Tuning a nanobody against a cyanobacterial DUF4258 protein

The target was a DUF4258 domain-containing protein from Cyanophyceae, the cyanobacteria. Its binding site spanned strands, loops and a short stretch of helix, mixing hydrophobic side chains with amides and acids. The binder was a 126-residue nanobody.

Target sequence: MDFILSKHAADELNKAGRSQIKQEWIHRTLTTPEYLDQDNRTNTIRVWKRIPEFGNRALRVVYNPDTEPITVVTVFFDRGYKR

Starting nanobody: EVQLVESGGGLVQPGGSLRLSCAASGFTYTSNRAIHWVRRAPGKGEELVARLIVIHDLTYYADSVKGRFTISADISKNTAYLQMNSLRVEDTAVYYCARRVGGGGSITDTSAFAHWGQGTLVTVSS

All structures and binding effects here were computed, and confirming them would take experiments. Numbering is sequential along each chain, without an antibody scheme, and residues belong to the nanobody unless marked as the target's. CDR1, CDR2 and CDR3 are its three binding loops. Each trial edited the running best, initially the starting nanobody, and was compared with it.

Trial 1 combined Thr28→Asp in CDR1 with Ile53→Phe and Leu58→Ile in CDR2. My guess from the modelling was that they weakened binding. Ile53 had rested against target Ile45 and Pro65, and Leu58 against target Leu36, Gln38 and Ile45, while Thr28 had no steady contact. A phenyl ring may have crowded this patch, but the variant could not be placed reliably enough to tell.

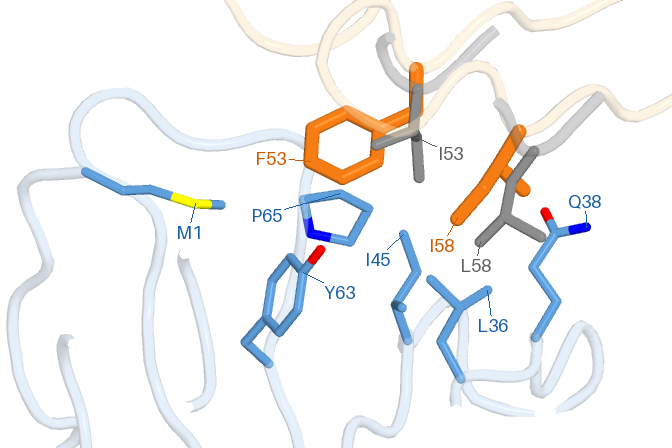
Ile53→Phe and Leu58→Ile near target Leu36, Ile45 and Pro65, with old side chains gray, new ones orange and target residues blue. Each close-up shows one of several predicted models, with close polar atoms joined by dashes; the text goes by what most predictions agree on, which may be fewer bonds.

Trial 2 made Leu58→His, Arg99→Ser and Gly105→Lys. Binding-wise, the variant was predicted to be severely impaired. It put a polar ring in place of hydrophobic Leu58, removed Arg99's salt bridge to target Glu68, and added bulk beside target residues 40 to 43. Without a dependable structure, the cause remained open.

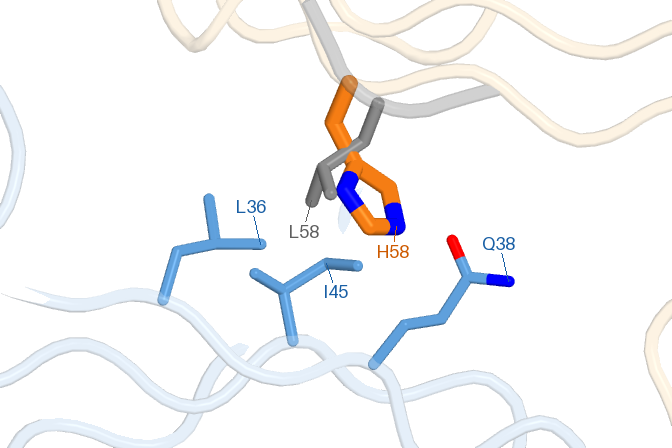
Leu58→His beside target Leu36, Gln38 and Ile45.

Let's talk about trial 3: Asn32→Gly, Arg33→Ser and Ser106→Gly. Together they hardly changed predicted binding. Asn32's packing against target Met1 and Ile70, Arg33's salt bridge to target Glu68, and Ser106's backbone hydrogen bond to target Arg41 all gave way to glancing contacts. Those interactions seemed dispensable here, but a tie did not replace the running best.

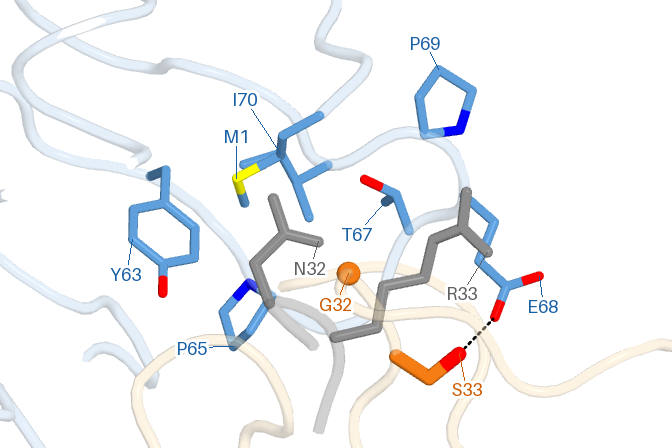
Arg33→Ser and Asn32→Gly near target Met1, Glu68 and Ile70.

The Arg100→Tyr, Gly104→Asp and Ile107→Thr variant of trial 4 was expected to bind the target worse. Tyr100 still lay against target Asp66 but lacked the charge for arginine's salt bridge. Thr107 lost isoleucine's contacts with target Asn40 and Asn43, and Asp104 found no steady partner. Either loss could have mattered.

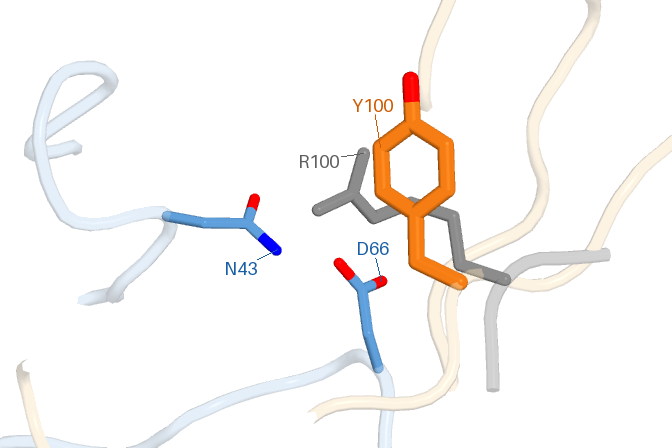
Arg100→Tyr beside target Asn43 and Asp66.

For binding to the target, Thr59→Tyr in trial 5 was computed to be about neutral. Both residues hydrogen-bonded to target Gln38 through their backbone, which probably explained why the side chain mattered little.

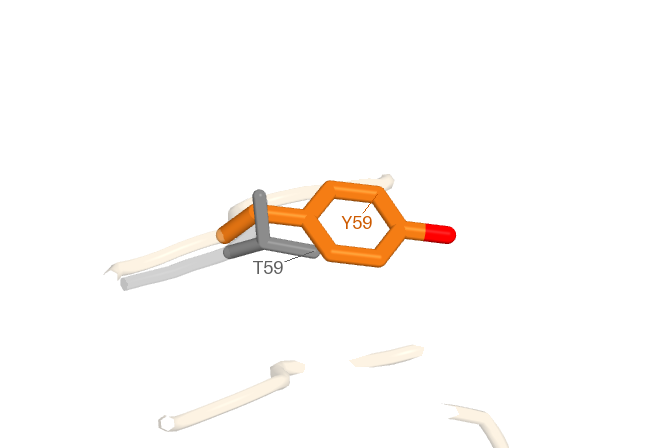
Thr59→Tyr, with no target residue close enough to be drawn.

Trial 6 brought Asn32→Leu, Leu58→Thr and Ile107→Tyr. My reading of the prediction was that they left binding about unchanged. Leu32 added contacts with target Leu30 and Tyr63, while the shorter Thr58 lost target Leu36 and Ile45. Tyr107 leaned on target Gln38 and Asn40 without the old backbone bond. Gains and losses may have cancelled.

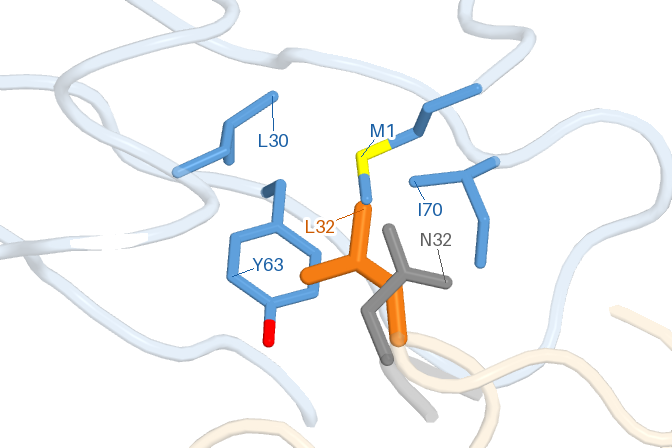
Asn32→Leu among target Met1, Leu30, Tyr63 and Ile70.

Trial 7 tested Arg33→Ser alone. Binding-wise, the modelled variant was essentially unchanged. Serine gave up both the salt bridge to target Glu68 and a hydrogen bond to the backbone of target Thr67. Arg99 also paired with that glutamate, perhaps making Arg33 redundant.

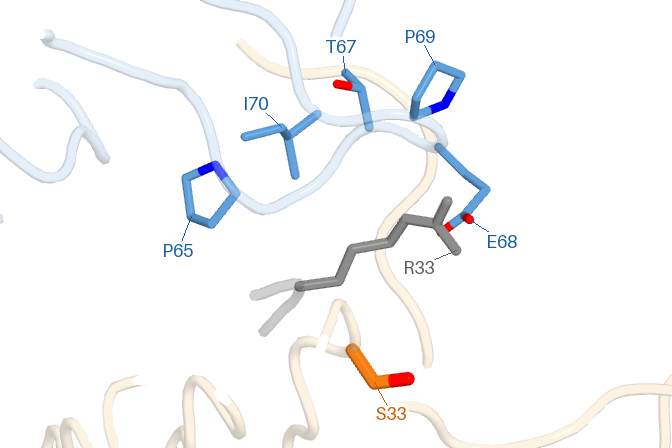
Arg33→Ser near target Pro65, Thr67 and Glu68.

Consider trial 8, with Arg33→Lys, Ala34→Leu and Leu58→Ile. The set hurt predicted binding. Ile58 kept leucine's partners, and Lys33 only grazed target Glu68. Leu34 touched target Pro65 and Asp66 but lost alanine's backbone bond to that proline. Bulk at position 34 was a plausible cause, though the same bond had vanished harmlessly in trials 3 and 7.

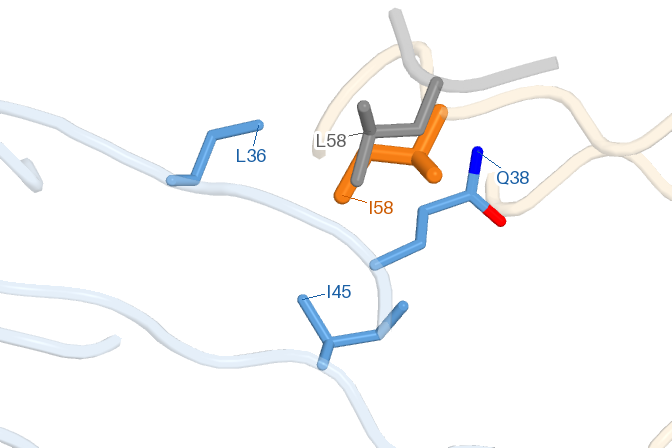
Leu58→Ile beside target Leu36, Gln38 and Ile45.

The Asn32→Glu variant of trial 9 was predicted to bind the target far better, and it became the running best. The contacts did not explain so large a gain. Glutamate, longer and negatively charged, lay against target Met1 and Ile70 just as asparagine had. Arg33 lost its bond to target Thr67, and His56 gained one to the backbone of target Leu30, as it had in several unimproved variants.

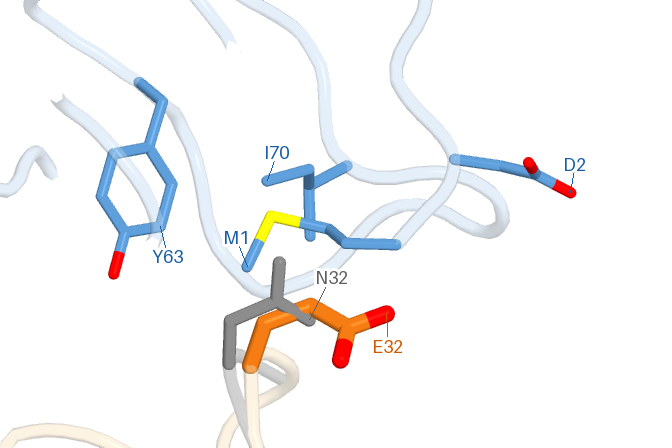
Asn32→Glu near target Met1, Asp2, Tyr63 and Ile70.

For binding to the target, trial 10's Arg33→His, Arg51→Lys and Gly104→Met were computed to be highly detrimental. Arg51 had hydrogen-bonded to target Gln38 and Asn43, whereas lysine kept only the latter and paired with target Asp66. His33 swapped the salt bridge to target Glu68 for a hydrogen bond, and Met104 reached target Thr44 and Val73. Arginine's broad tip may have spanned the amides better, but that edit was not isolated.

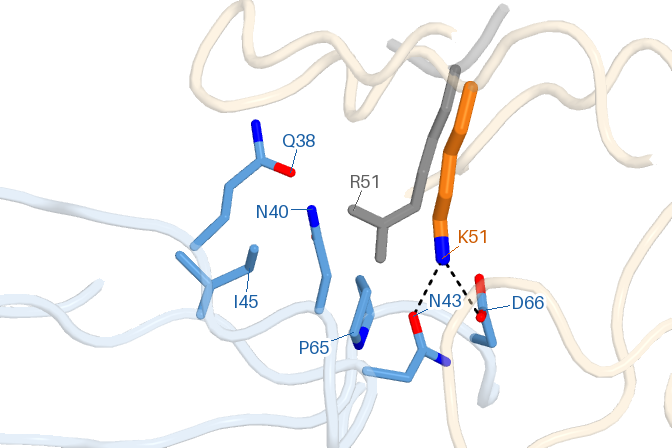
Arg51→Lys near target Gln38, Asn43 and Asp66.

Trial 11 made Gly102→Ser in CDR3. My guess from the computation was that it weakened binding. Gly102 had formed a backbone hydrogen bond with target Asp66, which serine merely brushed, and neighbouring Gly103 lost its bond to target Asn43. The loop probably relied on a backbone shape that glycine adopts more easily.

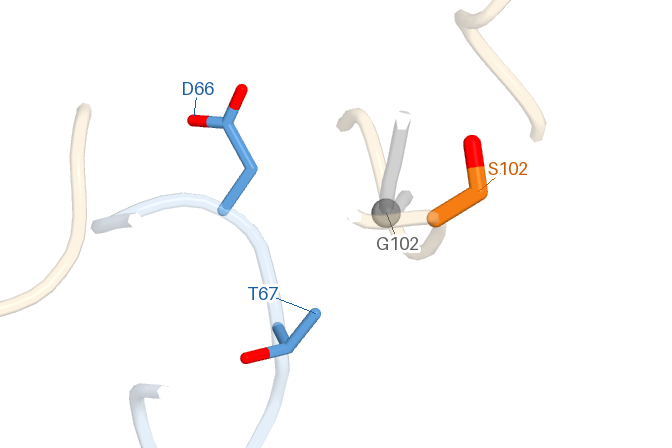
Gly102→Ser beside target Asp66 and Thr67.

Trial 12 combined Leu58→Val, Thr59→Leu and Gly105→Gln. Binding-wise, the variant was greatly impaired in the prediction. Positions 59 and 105 kept their backbone bonds, but valine fell short of target Ile45. Although Arg51 gained a salt bridge, Gly102 and Gly103 lost their bonds to target Asp66, Asn43 and Asn64, suggesting that CDR3 had shifted.

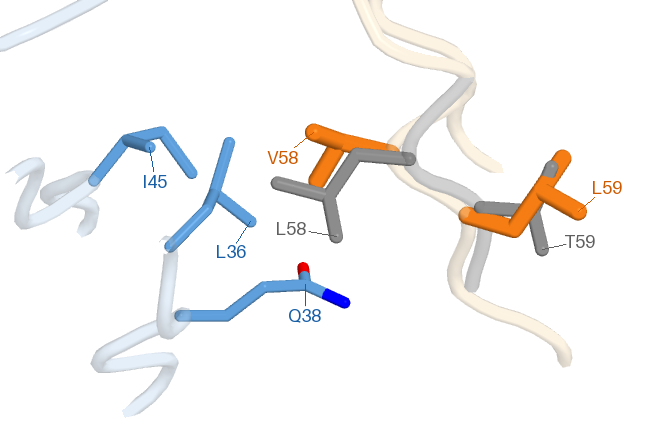
Leu58→Val and Thr59→Leu near target Leu36, Gln38 and Ile45.

Let's turn to trial 13: Arg33→Ser, Gly103→Met and Ser106→Gly. They hurt predicted binding badly. Met103 traded glycine's backbone bonds for packing against target Asn64, Thr67 and Thr71. Ser33 let go of target Glu68, Gly106 lost the backbone bond to target Arg41, and Ala34 left target Pro65. The edits at 33 and 106 had been tolerated in trial 3, so context may have mattered.

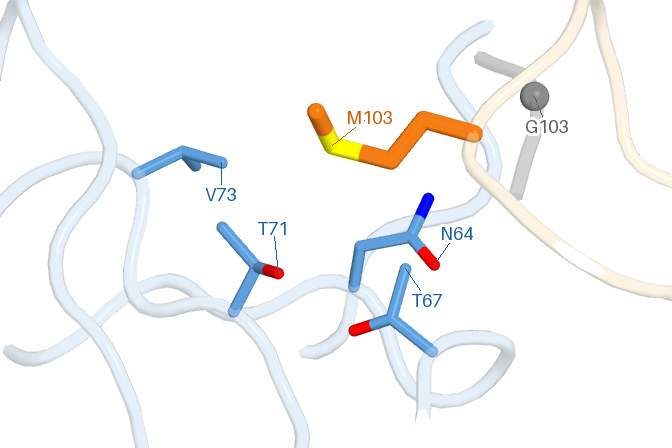
Gly103→Met near target Asn64, Thr67, Thr71 and Val73.

The Val101→Asn variant of trial 14 was expected to bind the target about equally well. Both side chains only skimmed target Asp66, so polarity there seemed unimportant. His56 lost its bond to target Leu30 at no apparent cost.

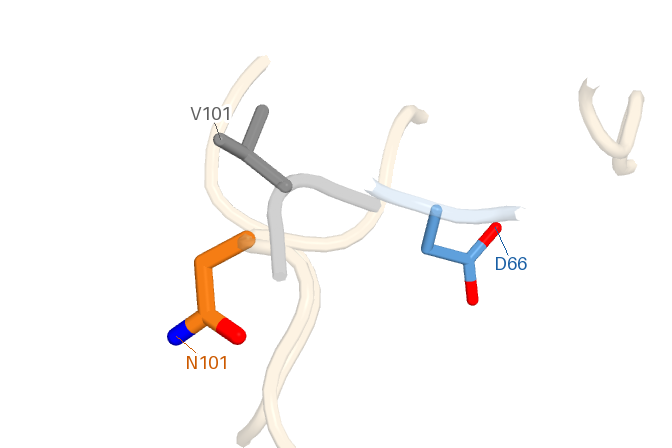
Val101→Asn beside target Asp66.

For binding to the target, Gly104→Ser in trial 15 was modelled as roughly neutral. Like glycine, serine made only faint contact around target Thr42 and Asn43. This position apparently accepted a small side chain more readily than position 102 did.

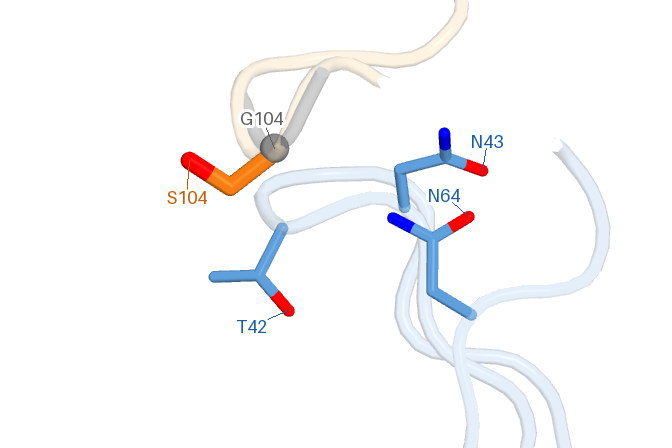
Gly104→Ser near target Thr42, Asn43 and Asn64.

Trial 16 introduced Ala34→Pro, Ile107→Pro and Thr110→Val. My reading of the model was that they greatly weakened binding. The prolines kept the old packing but lost the backbone bonds to target Pro65 and Asn40, respectively, and Gly103 lost its bonds too. Position 110 had no steady contact either way. Proline's rigidity and missing amide hydrogen offered a likely explanation.

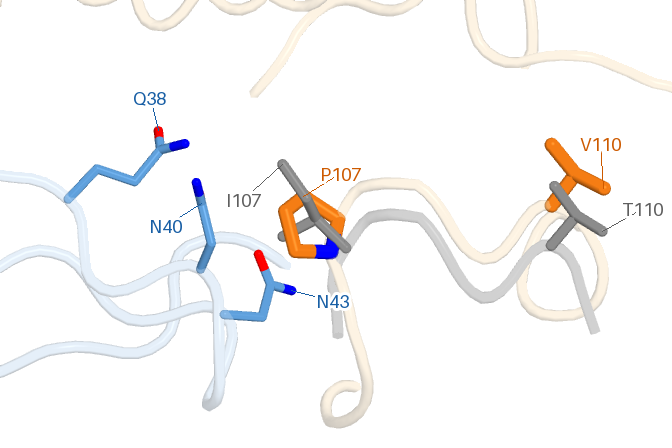
Ile107→Pro and Thr110→Val with target Gln38, Asn40 and Asn43.

Trial 17 made Asp57→Gly, Gly103→Met and Ser106→Pro. Binding-wise, the variant was predicted to be improved, and all three edits joined Glu32 in the running best. Met103 settled against target Asn64 and Thr71, and Pro106 against target Arg41, each replacing backbone bonding with packing. Position 57 stayed out of steady contact, while Arg51 and Gly104 gained bonds to target Asn40 and Asn43, respectively. Met103 had also appeared in trial 13, so its companions seemed to matter, with proline perhaps steadying a loop that glycine loosened.

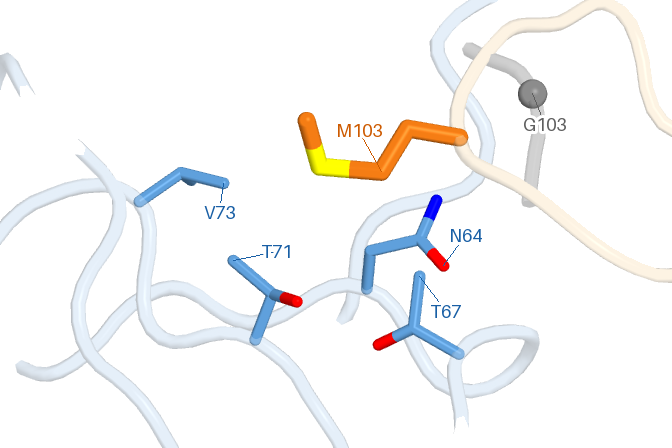
Gly103→Met alongside target Asn64, Thr67, Thr71 and Val73.

Let's talk about Ile107→Leu, trial 18. It left predicted binding about the same and was not kept. Leucine preserved the backbone bond and packing with target Asn40 but lost target Asn43. Met103 reached target Thr67, while the new bonds from Arg51 and Gly104 disappeared, possibly an even trade.

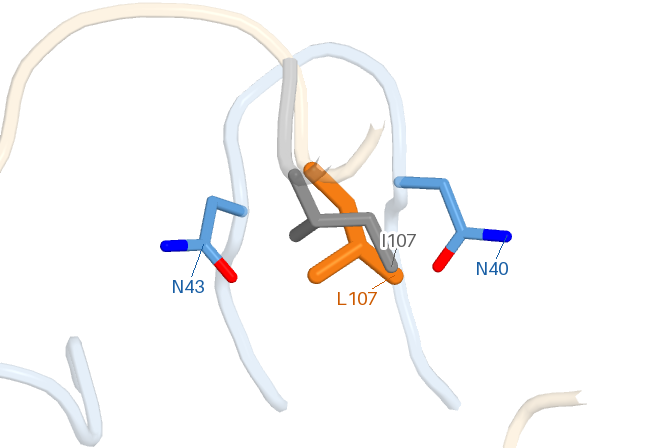
Ile107→Leu beside target Asn40 and Asn43.

The Ile55→Leu, Gly57→Asp and Ile107→Leu variant of trial 19 was computed to bind the target better, and it became the running best. Leu55 touched target Thr31 as isoleucine had, the restored Asp57 had no steady partner, and the other contact changes repeated trial 18. Since Ile107→Leu alone had been neutral, the gain probably involved position 55 or 57, though the contacts did not show how.

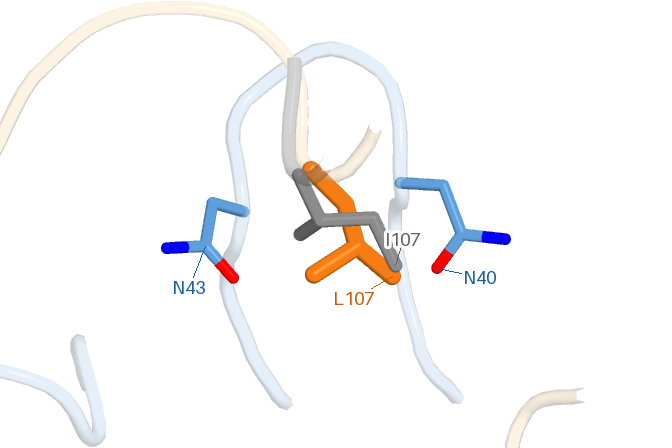
Ile107→Leu near target Asn40 and Asn43.

That variant was the best overall, predicted to bind far better than the start and modelled with a confident interface. It carried Asn32→Glu, Ile55→Leu, Gly103→Met, Ser106→Pro and Ile107→Leu.

Final nanobody: EVQLVESGGGLVQPGGSLRLSCAASGFTYTSERAIHWVRRAPGKGEELVARLIVLHDLTYYADSVKGRFTISADISKNTAYLQMNSLRVEDTAVYYCARRVGMGGPLTDTSAFAHWGQGTLVTVSS

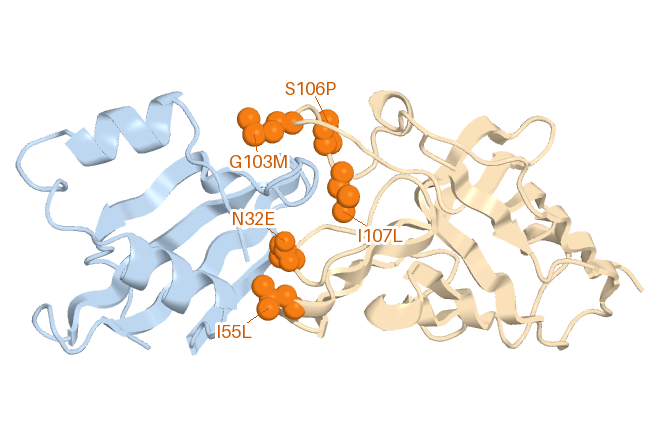
The whole final complex, with the target pale blue, the nanobody pale orange and side chains that differ from the start as orange spheres.

So what did this target want? The predictions most clearly favored glutamate at position 32, against target Met1 and Ile70. In CDR2, the best designs kept aliphatic side chains at 53, 55 and 58 over target Thr31, Leu36, Ile45 and Pro65, with His56 at target Tyr63 and Arg51 spanning target Gln38 and Asn43. Positively charged Arg99 and Arg100 met the acidic target Glu68 and Asp66, whereas Arg33 was replaceable in the starting design.

The predictions also favored residues that preserved backbone pairing: small Ala34, flexible Gly102, and leucine or isoleucine at 107. Met103 and Pro106 were favored as part of a combination, and positions 59, 101 and 104 each tolerated a single substitution. The clearest thing to avoid was replacing Gly102. With less certainty, because the edits came in groups, the predictions also argued against prolines at 34 and 107, extra bulk at 34 or 53, and giving up Leu58 or the arginines at 51, 99 and 100.